Editing a minibinder against an actinomycete cysteine-rich secretory protein

Target, a cysteine-rich secretory protein family member from Actinomycetes (possibly one domain): MVLLTNAARARVGCAPLRVDDRLRSVAHAHSADMAARDYFGHNTPDGRTPWDRIRAAGYDAPAAENIARGQQTPQDVTRAWLDSRGHRENMLNCKIKAIGVGAHIGPGGPWWTQDFGYR

Starting binder, 69 residues: MKKYFMMFNPEKGEYEVVAEIEDILIIYRNGKFEVYDREKGEYASEEDKEKFIEKYKDEIEEFKKEYLQ

Predicted complex (target, then binder):
Amino acid sequence: MVLLTNAARARVGCAPLRVDDRLRSVAHAHSADMAARDYFGHNTPDGRTPWDRIRAAGYDAPAAENIARGQQTPQDVTRAWLDSRGHRENMLNCKIKAIGVGAHIGPGGPWWTQDFGYR
Amino acid sequence: MKKYFMMFNPEKGEYEVVAEIEDILIIYRNGKFEVYDREKGEYASEEDKEKFIEKYKDEIEEFKKEYLQ
Repeated sequence: MVLLTNAARARVGCAPLRVDDRLRSVAHAHSADMAARDYFGHNTPDGRTPWDRIRAAGYDAPAAENIARGQQTPQDVTRAWLDSRGHRENMLNCKIKAIGVGAHIGPGGPWWTQDFGYR
Repeated sequence: MKKYFMMFNPEKGEYEVVAEIEDILIIYRNGKFEVYDREKGEYASEEDKEKFIEKYKDEIEEFKKEYLQ
């Protein structure tokens, strides 16, 4: 997914995103939590926002989050996000510097999370 | 089976929730519905939009019930 995102960014003249281990860890945890607690949303059932989760991991410059459920491959989810104006705008924001991606495979999924940061 | 996606970007004040249904995306963006025709690679005309909404009305109703109430 990171390679596909960076390919799309190159076509519009943006610098490639760097993987940040904290964003990656948060993205994986959110995908797993959506599966474990059977919800689909940016906020956890106990009310934590993407910023709460990202900052709790020690990353202080969160920019955006994309999530998906049901797409079977990274290619499918990336294409679907790029076809949607709001999701595309998150991916193609040239001011964003860092990315973390996580997926969870299981019944009712897959679940996909793409977290972005300015640093 | 069910394919959904959402975005979060509070700096833009944008809200977008999407259902991927076969060959289209049903997009709820800033209080309005849009239809993206993935086979054509473009947003649907008003005429085609009405056709897709009727064709997939059960799937769209489920999407509305789960995410747009």

The binder's first strand pairs with the target strand running from Glu65 to Arg69. On one side lie the target's Phe40, His42 and Trp51, and on the other its helical surface from Arg79 to Asn90. All structures and outcomes here are computed, not measured. Each variant is compared with the parent, the best design so far. Edited positions belong to the binder, and the residues they contact belong to the target.

1. Met7→Ser + Pro10→Lys. Met7 lies against the target's Gly86 and His87, and Pro10 against Trp51. The pair is predicted to benefit binding and becomes the parent. Ser7 keeps the backbone hydrogen bonds to His42 and His87. Lys10, despite the like charge of nearby Arg55, adds contact with Pro62 and a backbone hydrogen bond to Ala63. Unlike proline, lysine has a backbone NH, which may help extend the strand pairing.

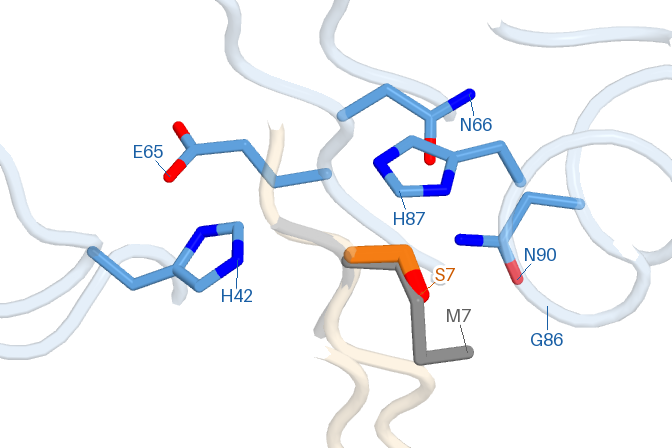
Met7→Ser near the target's His42, Gly86 and His87, with the old side chain gray, the new one orange and target residues blue. In every panel, a dashed line is a polar contact in that particular model; the description keeps to bonds found in a majority of the models.

2. Arg38→Trp + Tyr43→Phe. Arg38 forms a salt bridge with the target's Asp83, while Tyr43 grazes Asp83 and Arg85. This variant is expected to bind much less tightly. Trp38 meets Ala80 and hydrogen-bonds to Asp83, and Phe43 rests on Arg85. The new contacts probably cannot replace the charge pair.

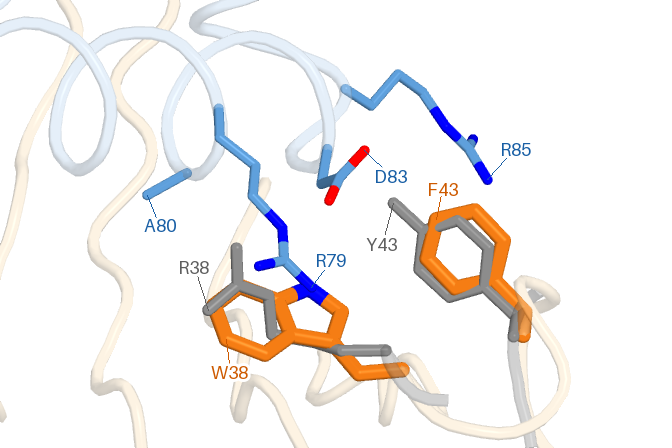
Arg38→Trp + Tyr43→Phe near the target's Ala80, Asp83 and Arg85.

3. Phe5→Gln + Phe8→Ile. Phe5 touches the target's Ala68, Gln71, Ala80, Trp81 and His87; Phe8 touches His42, Pro50 and Trp51. The modelled complex appears more stable, and both edits carry forward. Gln5 retains Ala80, Trp81 and His87. Ile8 trades Pro50 for side-chain contact with Glu65 and adds a backbone hydrogen bond to Asn90. Smaller side chains may let the strand settle better, though neither edit is isolated.

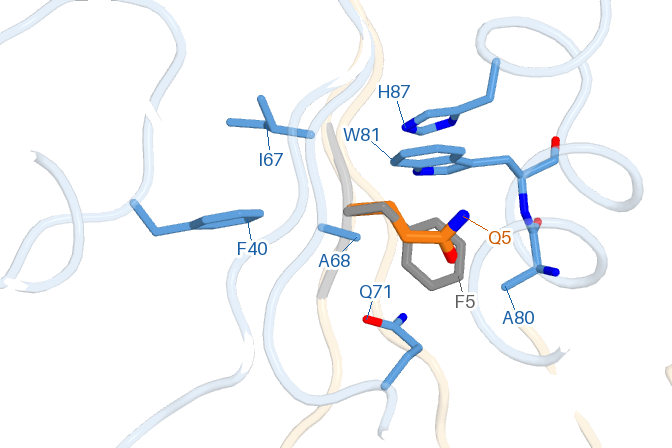
Phe5→Gln near the target's Ala68, Ala80, Trp81 and His87.

4. Met6→Thr + Ile27→Tyr. Met6 spans the target's Phe40, Gly41, His42 and Ile67, and Ile27 touches Ser84. The pair is a large predicted setback. Thr6 hydrogen-bonds to His42 but loses Gly41, Tyr27 bonds to the Asp83 backbone, and the binder's Glu16 loses its bonds to His87. The short threonine may underfill its site, or the tyrosine may displace the sheet.

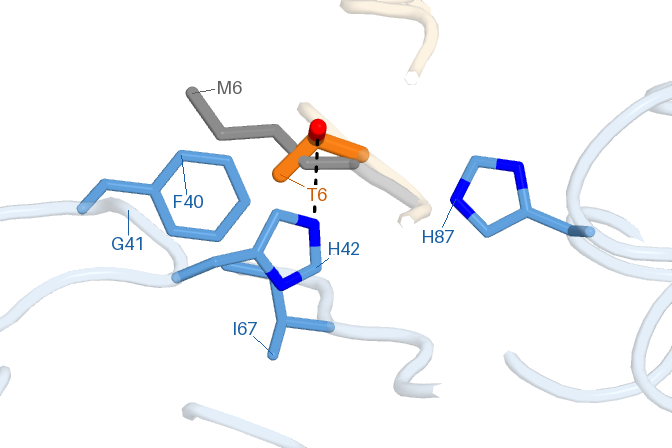
Met6→Thr near the target's Phe40, Gly41, His42 and Ile67.

5. Lys10→His + Glu16→Ile. Lys10 covers the target's Trp51, Pro62 and Ala63; Glu16 hydrogen-bonds to Ser84, Gly86 and His87. These edits are predicted to be strongly detrimental. His10 loses Pro62, and Ile16 has no lasting contact. The likeliest cost is the glutamate's hydrogen bonding, which a hydrocarbon side chain cannot supply.

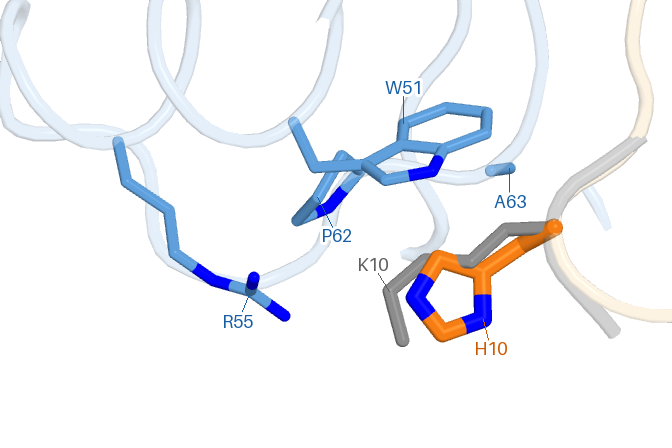
Lys10→His near the target's Trp51, Pro62 and Ala63.

6. Lys10→Met + Glu34→Tyr. Lys10 sits by the target's Trp51 and Arg55, and Glu34 pairs with Arg85. Binding is expected to weaken. Met10 keeps lysine's packing and backbone bond without the like charge, but Tyr34 makes no persistent contact. That points to the lost salt bridge.

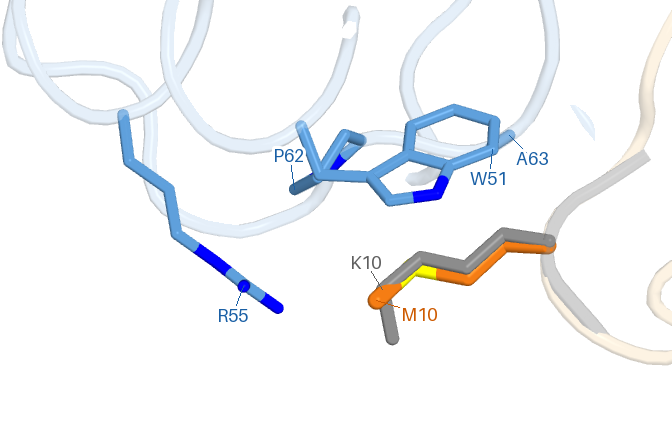
Lys10→Met near the target's Trp51, Arg55, Pro62 and Ala63.

7. Lys3→Arg + Ser7→Arg. Lys3 rests on the target's Gly70 and Gln71, and Ser7 on His87. The computed complex appears far less stable. Arg3 keeps the same partners. Arg7 adds Asn66 and Gly86, but the binder's Glu16, Ile27 and Arg29 all lose contacts along the target's Ser84 to His87 stretch, suggesting crowding at position 7.

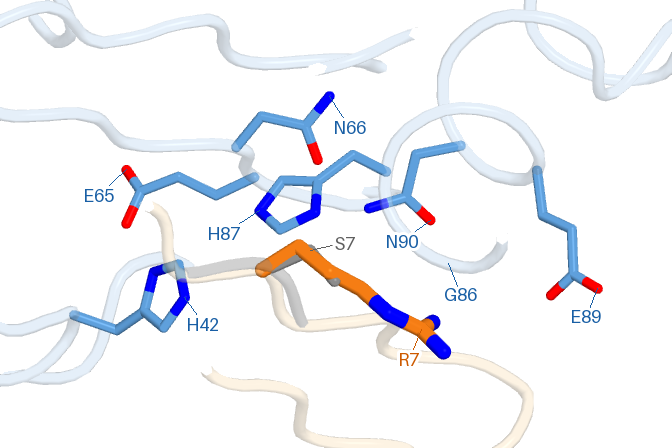
Ser7→Arg near the target's Asn66, Gly86 and His87.

8. Ile8→Thr + Tyr43→Glu. Ile8 touches the target's His42, Trp51 and Glu65, and Tyr43 hydrogen-bonds to the Arg85 backbone. This is a predicted setback. Thr8 keeps its backbone bonds but loses the packing against Glu65, and Glu43 finds no stable partner. Either loss could be responsible.

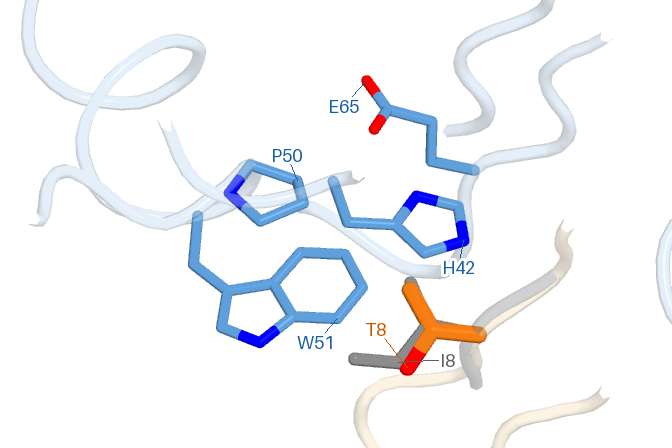
Ile8→Thr near the target's His42, Trp51 and Glu65.

9. Glu20→Asp + Leu25→Ile. Glu20 hydrogen-bonds to the target's Gln71, and Leu25 lies against Asp83 and Ser84. The edits are predicted to harm binding substantially. Neither replacement stays in contact. Both preserve the chemistry, but the shorter aspartate and the earlier-branching isoleucine probably lack the reach.

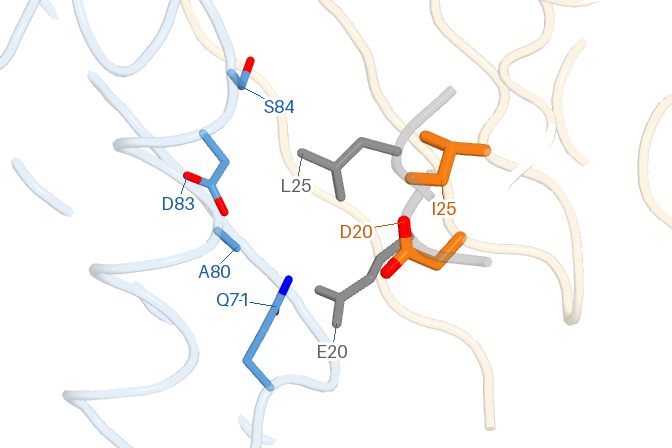
Glu20→Asp + Leu25→Ile near the target's Gln71, Asp83 and Ser84.

10. Lys2→Arg + Tyr15→Met. Lys2 only brushes the target's Arg69 and Gly70, while Tyr15 touches His42. The variant is expected to bind about as tightly as the parent, which stays. Both replacements keep those contacts, suggesting some tolerance at these positions.

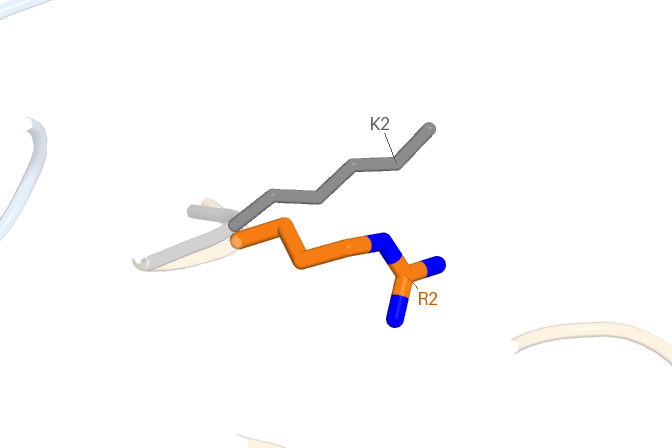
Lys2→Arg, with no target residue close enough to be drawn.

11. Asn9→His + Val18→Thr. Asn9 hydrogen-bonds to the target's Asn90, and Val18 skims Ser84 and His87. The modelled complex appears much less stable. His9 makes only glancing contacts. Thr18 gains a hydrogen bond to Ser84, while the binder's Glu16 loses its bond to the His87 backbone. The new bond apparently does not offset those lost.

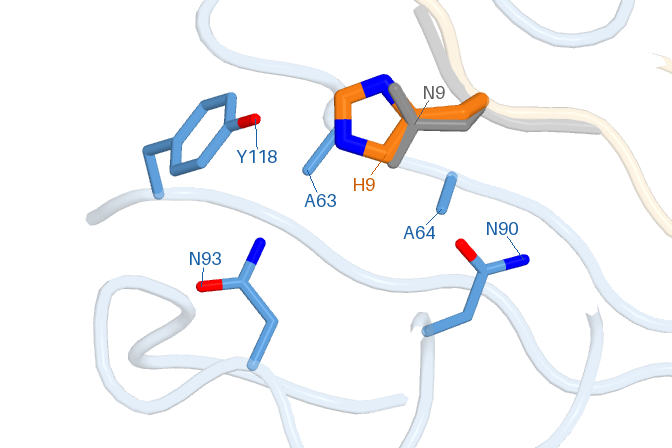
Asn9→His near the target's Ala63, Asn90 and Tyr118.

12. Gln5→Leu + Tyr36→Phe. Gln5 touches the target's Ala80, Trp81 and His87; Tyr36 rests on Asp83 and hydrogen-bonds to it. The pair is a predicted improvement and becomes the parent. Leu5 adds Ala68, while Phe36 stays against Asp83 without the hydrogen bond. Leucine plausibly suits this largely nonpolar pocket better than an amide does.

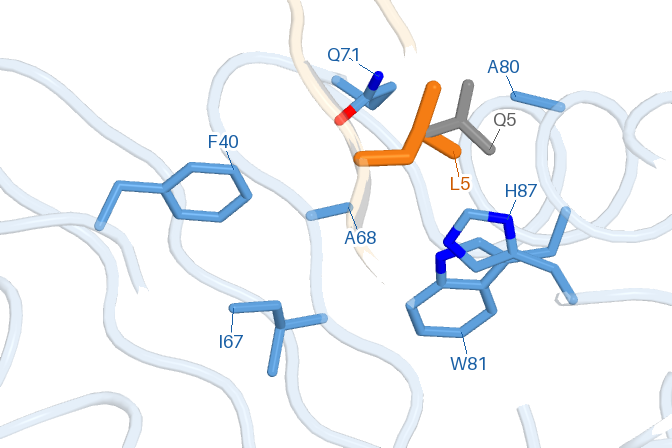
Gln5→Leu near the target's Ala68, Ala80, Trp81 and His87.

13. Met6→Gln + Ile21→Val. Met6 covers the target's Phe40, Gly41, His42 and Ile67, whereas Ile21 has no regular partner. The combination is predicted to be detrimental. Gln6 exchanges the Gly41 contact for a hydrogen bond to the Phe40 backbone, and Val21 stays clear of the target. The contacts do not readily explain the decline.

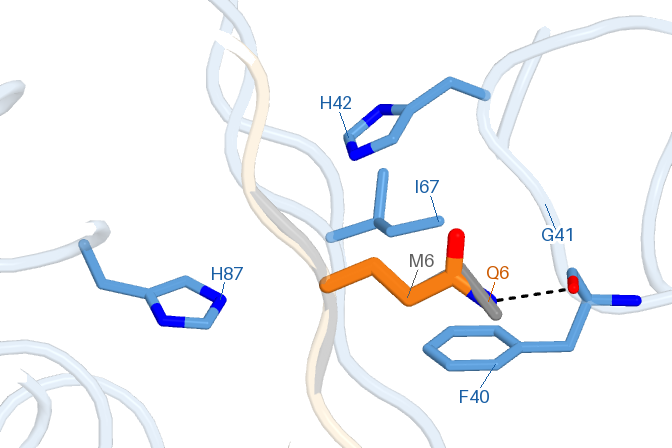
Met6→Gln near the target's Phe40, Gly41, His42 and Ile67.

14. Met6→Gln + Glu42→Lys. Met6 starts in the same site, and the binder's Glu42 makes no lasting contact. Predicted binding roughly matches that of the parent, which is kept. Gln6 again bonds to the target's Phe40 backbone, and Lys42 remains unengaged. Glutamine therefore looks tolerable, hinting that Val21 contributed to the previous loss, perhaps through the binder's own packing.

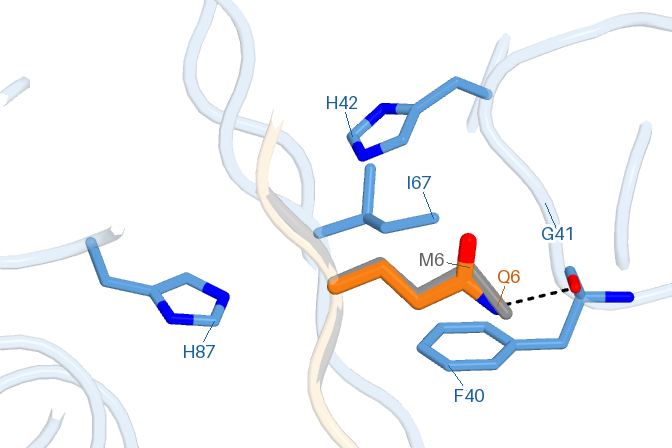
Met6→Gln beside the target's Phe40 and His42.

15. Met6→Gln + Asp48→Glu. Met6 lies against the target's Phe40 to His42 loop, while Asp48, on the binder's helix, has no steady partner. The computed complex appears about as stable as the parent's, and neither edit is kept. Gln6 repeats its contacts, and Glu48 gains none. The added hydrogen bond may simply balance the lost nonpolar packing.

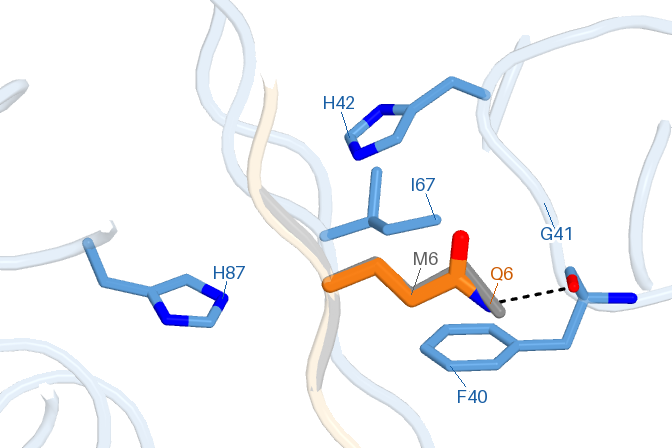
Met6→Gln beside the target's Phe40 and Ile67.

16. Lys3→Thr + Glu11→Lys. Lys3 touches the target's Gly70 and Gln71; Glu11 forms a salt bridge with Lys95 and a hydrogen bond with Tyr118. The pair is a predicted setback. Thr3 keeps its neighbours, and the binder's Tyr4 gains a backbone bond to Gln71, but Lys11 merely leans on Tyr118. The charge reversal is a plausible cost.

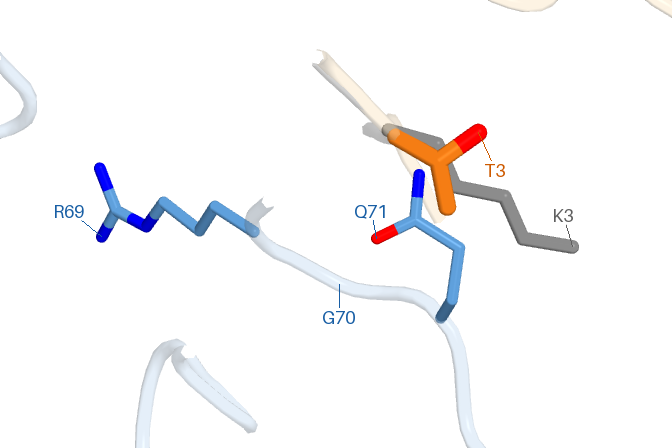
Lys3→Thr near the target's Arg69, Gly70 and Gln71.

17. Lys3→Thr + Met6→Gln. Lys3 lies along the target's Gly70 and Gln71, and Met6 among Phe40, His42 and Ile67. These edits are predicted to impair binding. Both replacements make the contacts seen earlier. Since Gln6 appears in neutral variants and Thr3 only in weaker ones, suspicion falls on Thr3, though the contacts show no clear cause.

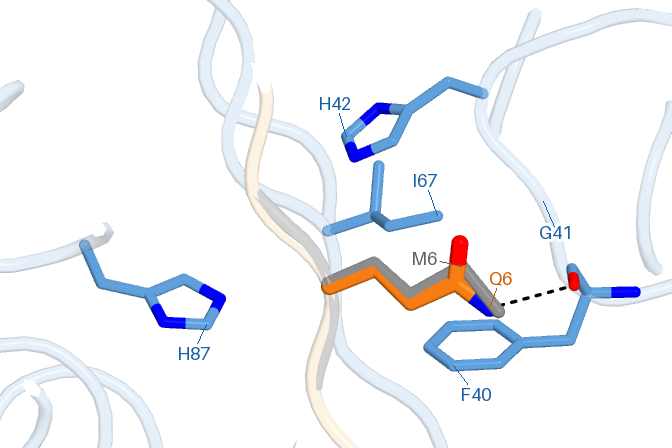
Met6→Gln among the target's Phe40, His42 and Ile67.

The best design is variant 12, predicted to bind far better than the start, with a confidently modelled interface. Relative to the start, it carries Phe5→Leu + Met7→Ser + Phe8→Ile + Pro10→Lys + Tyr36→Phe.

Final binder: MKKYLMSINKEKGEYEVVAEIEDILIIYRNGKFEVFDREKGEYASEEDKEKFIEKYKDEIEEFKKEYLQ

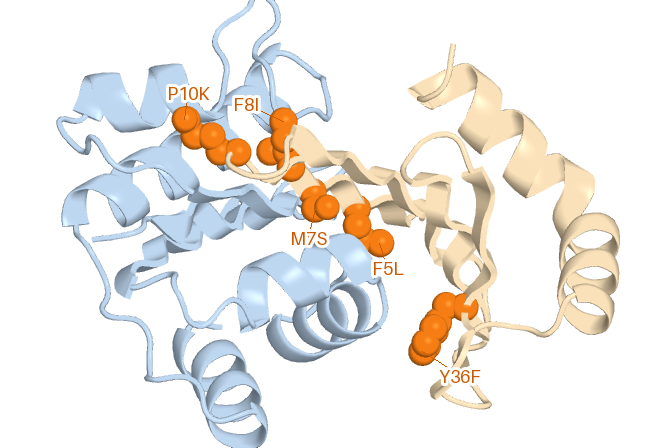
The final complex, with the target pale blue, the binder pale orange and side chains that differ from the start as orange spheres.

The predictions favor a binder strand whose positions 4, 6, 8 and 10 pair with the backbone of the target's Arg69, Ile67, Glu65 and Ala63. Along it, they favor leucine at 5 for the target's Ala68, Ala80 and Trp81 pocket, methionine or similarly unbranched glutamine at 6, a small residue at 7, isoleucine at 8, and lysine rather than proline at 10.

Around that strand, they favor keeping the binder's Asn9, Glu16 and Glu20 as hydrogen-bond partners for the target's Asn90, His87 and Gln71, and the binder's Leu25 against the target's Asp83 and Ser84. The binder's Glu11, Glu34 and Arg38 supply opposite charges to the target's Lys95, Arg85 and Asp83. The changes to avoid are bulk at 7, threonine at 3, side chains too short to reach their partners, and aromatic rings in place of salt bridges. Because every edit came in a pair, each single-position preference remains an inference.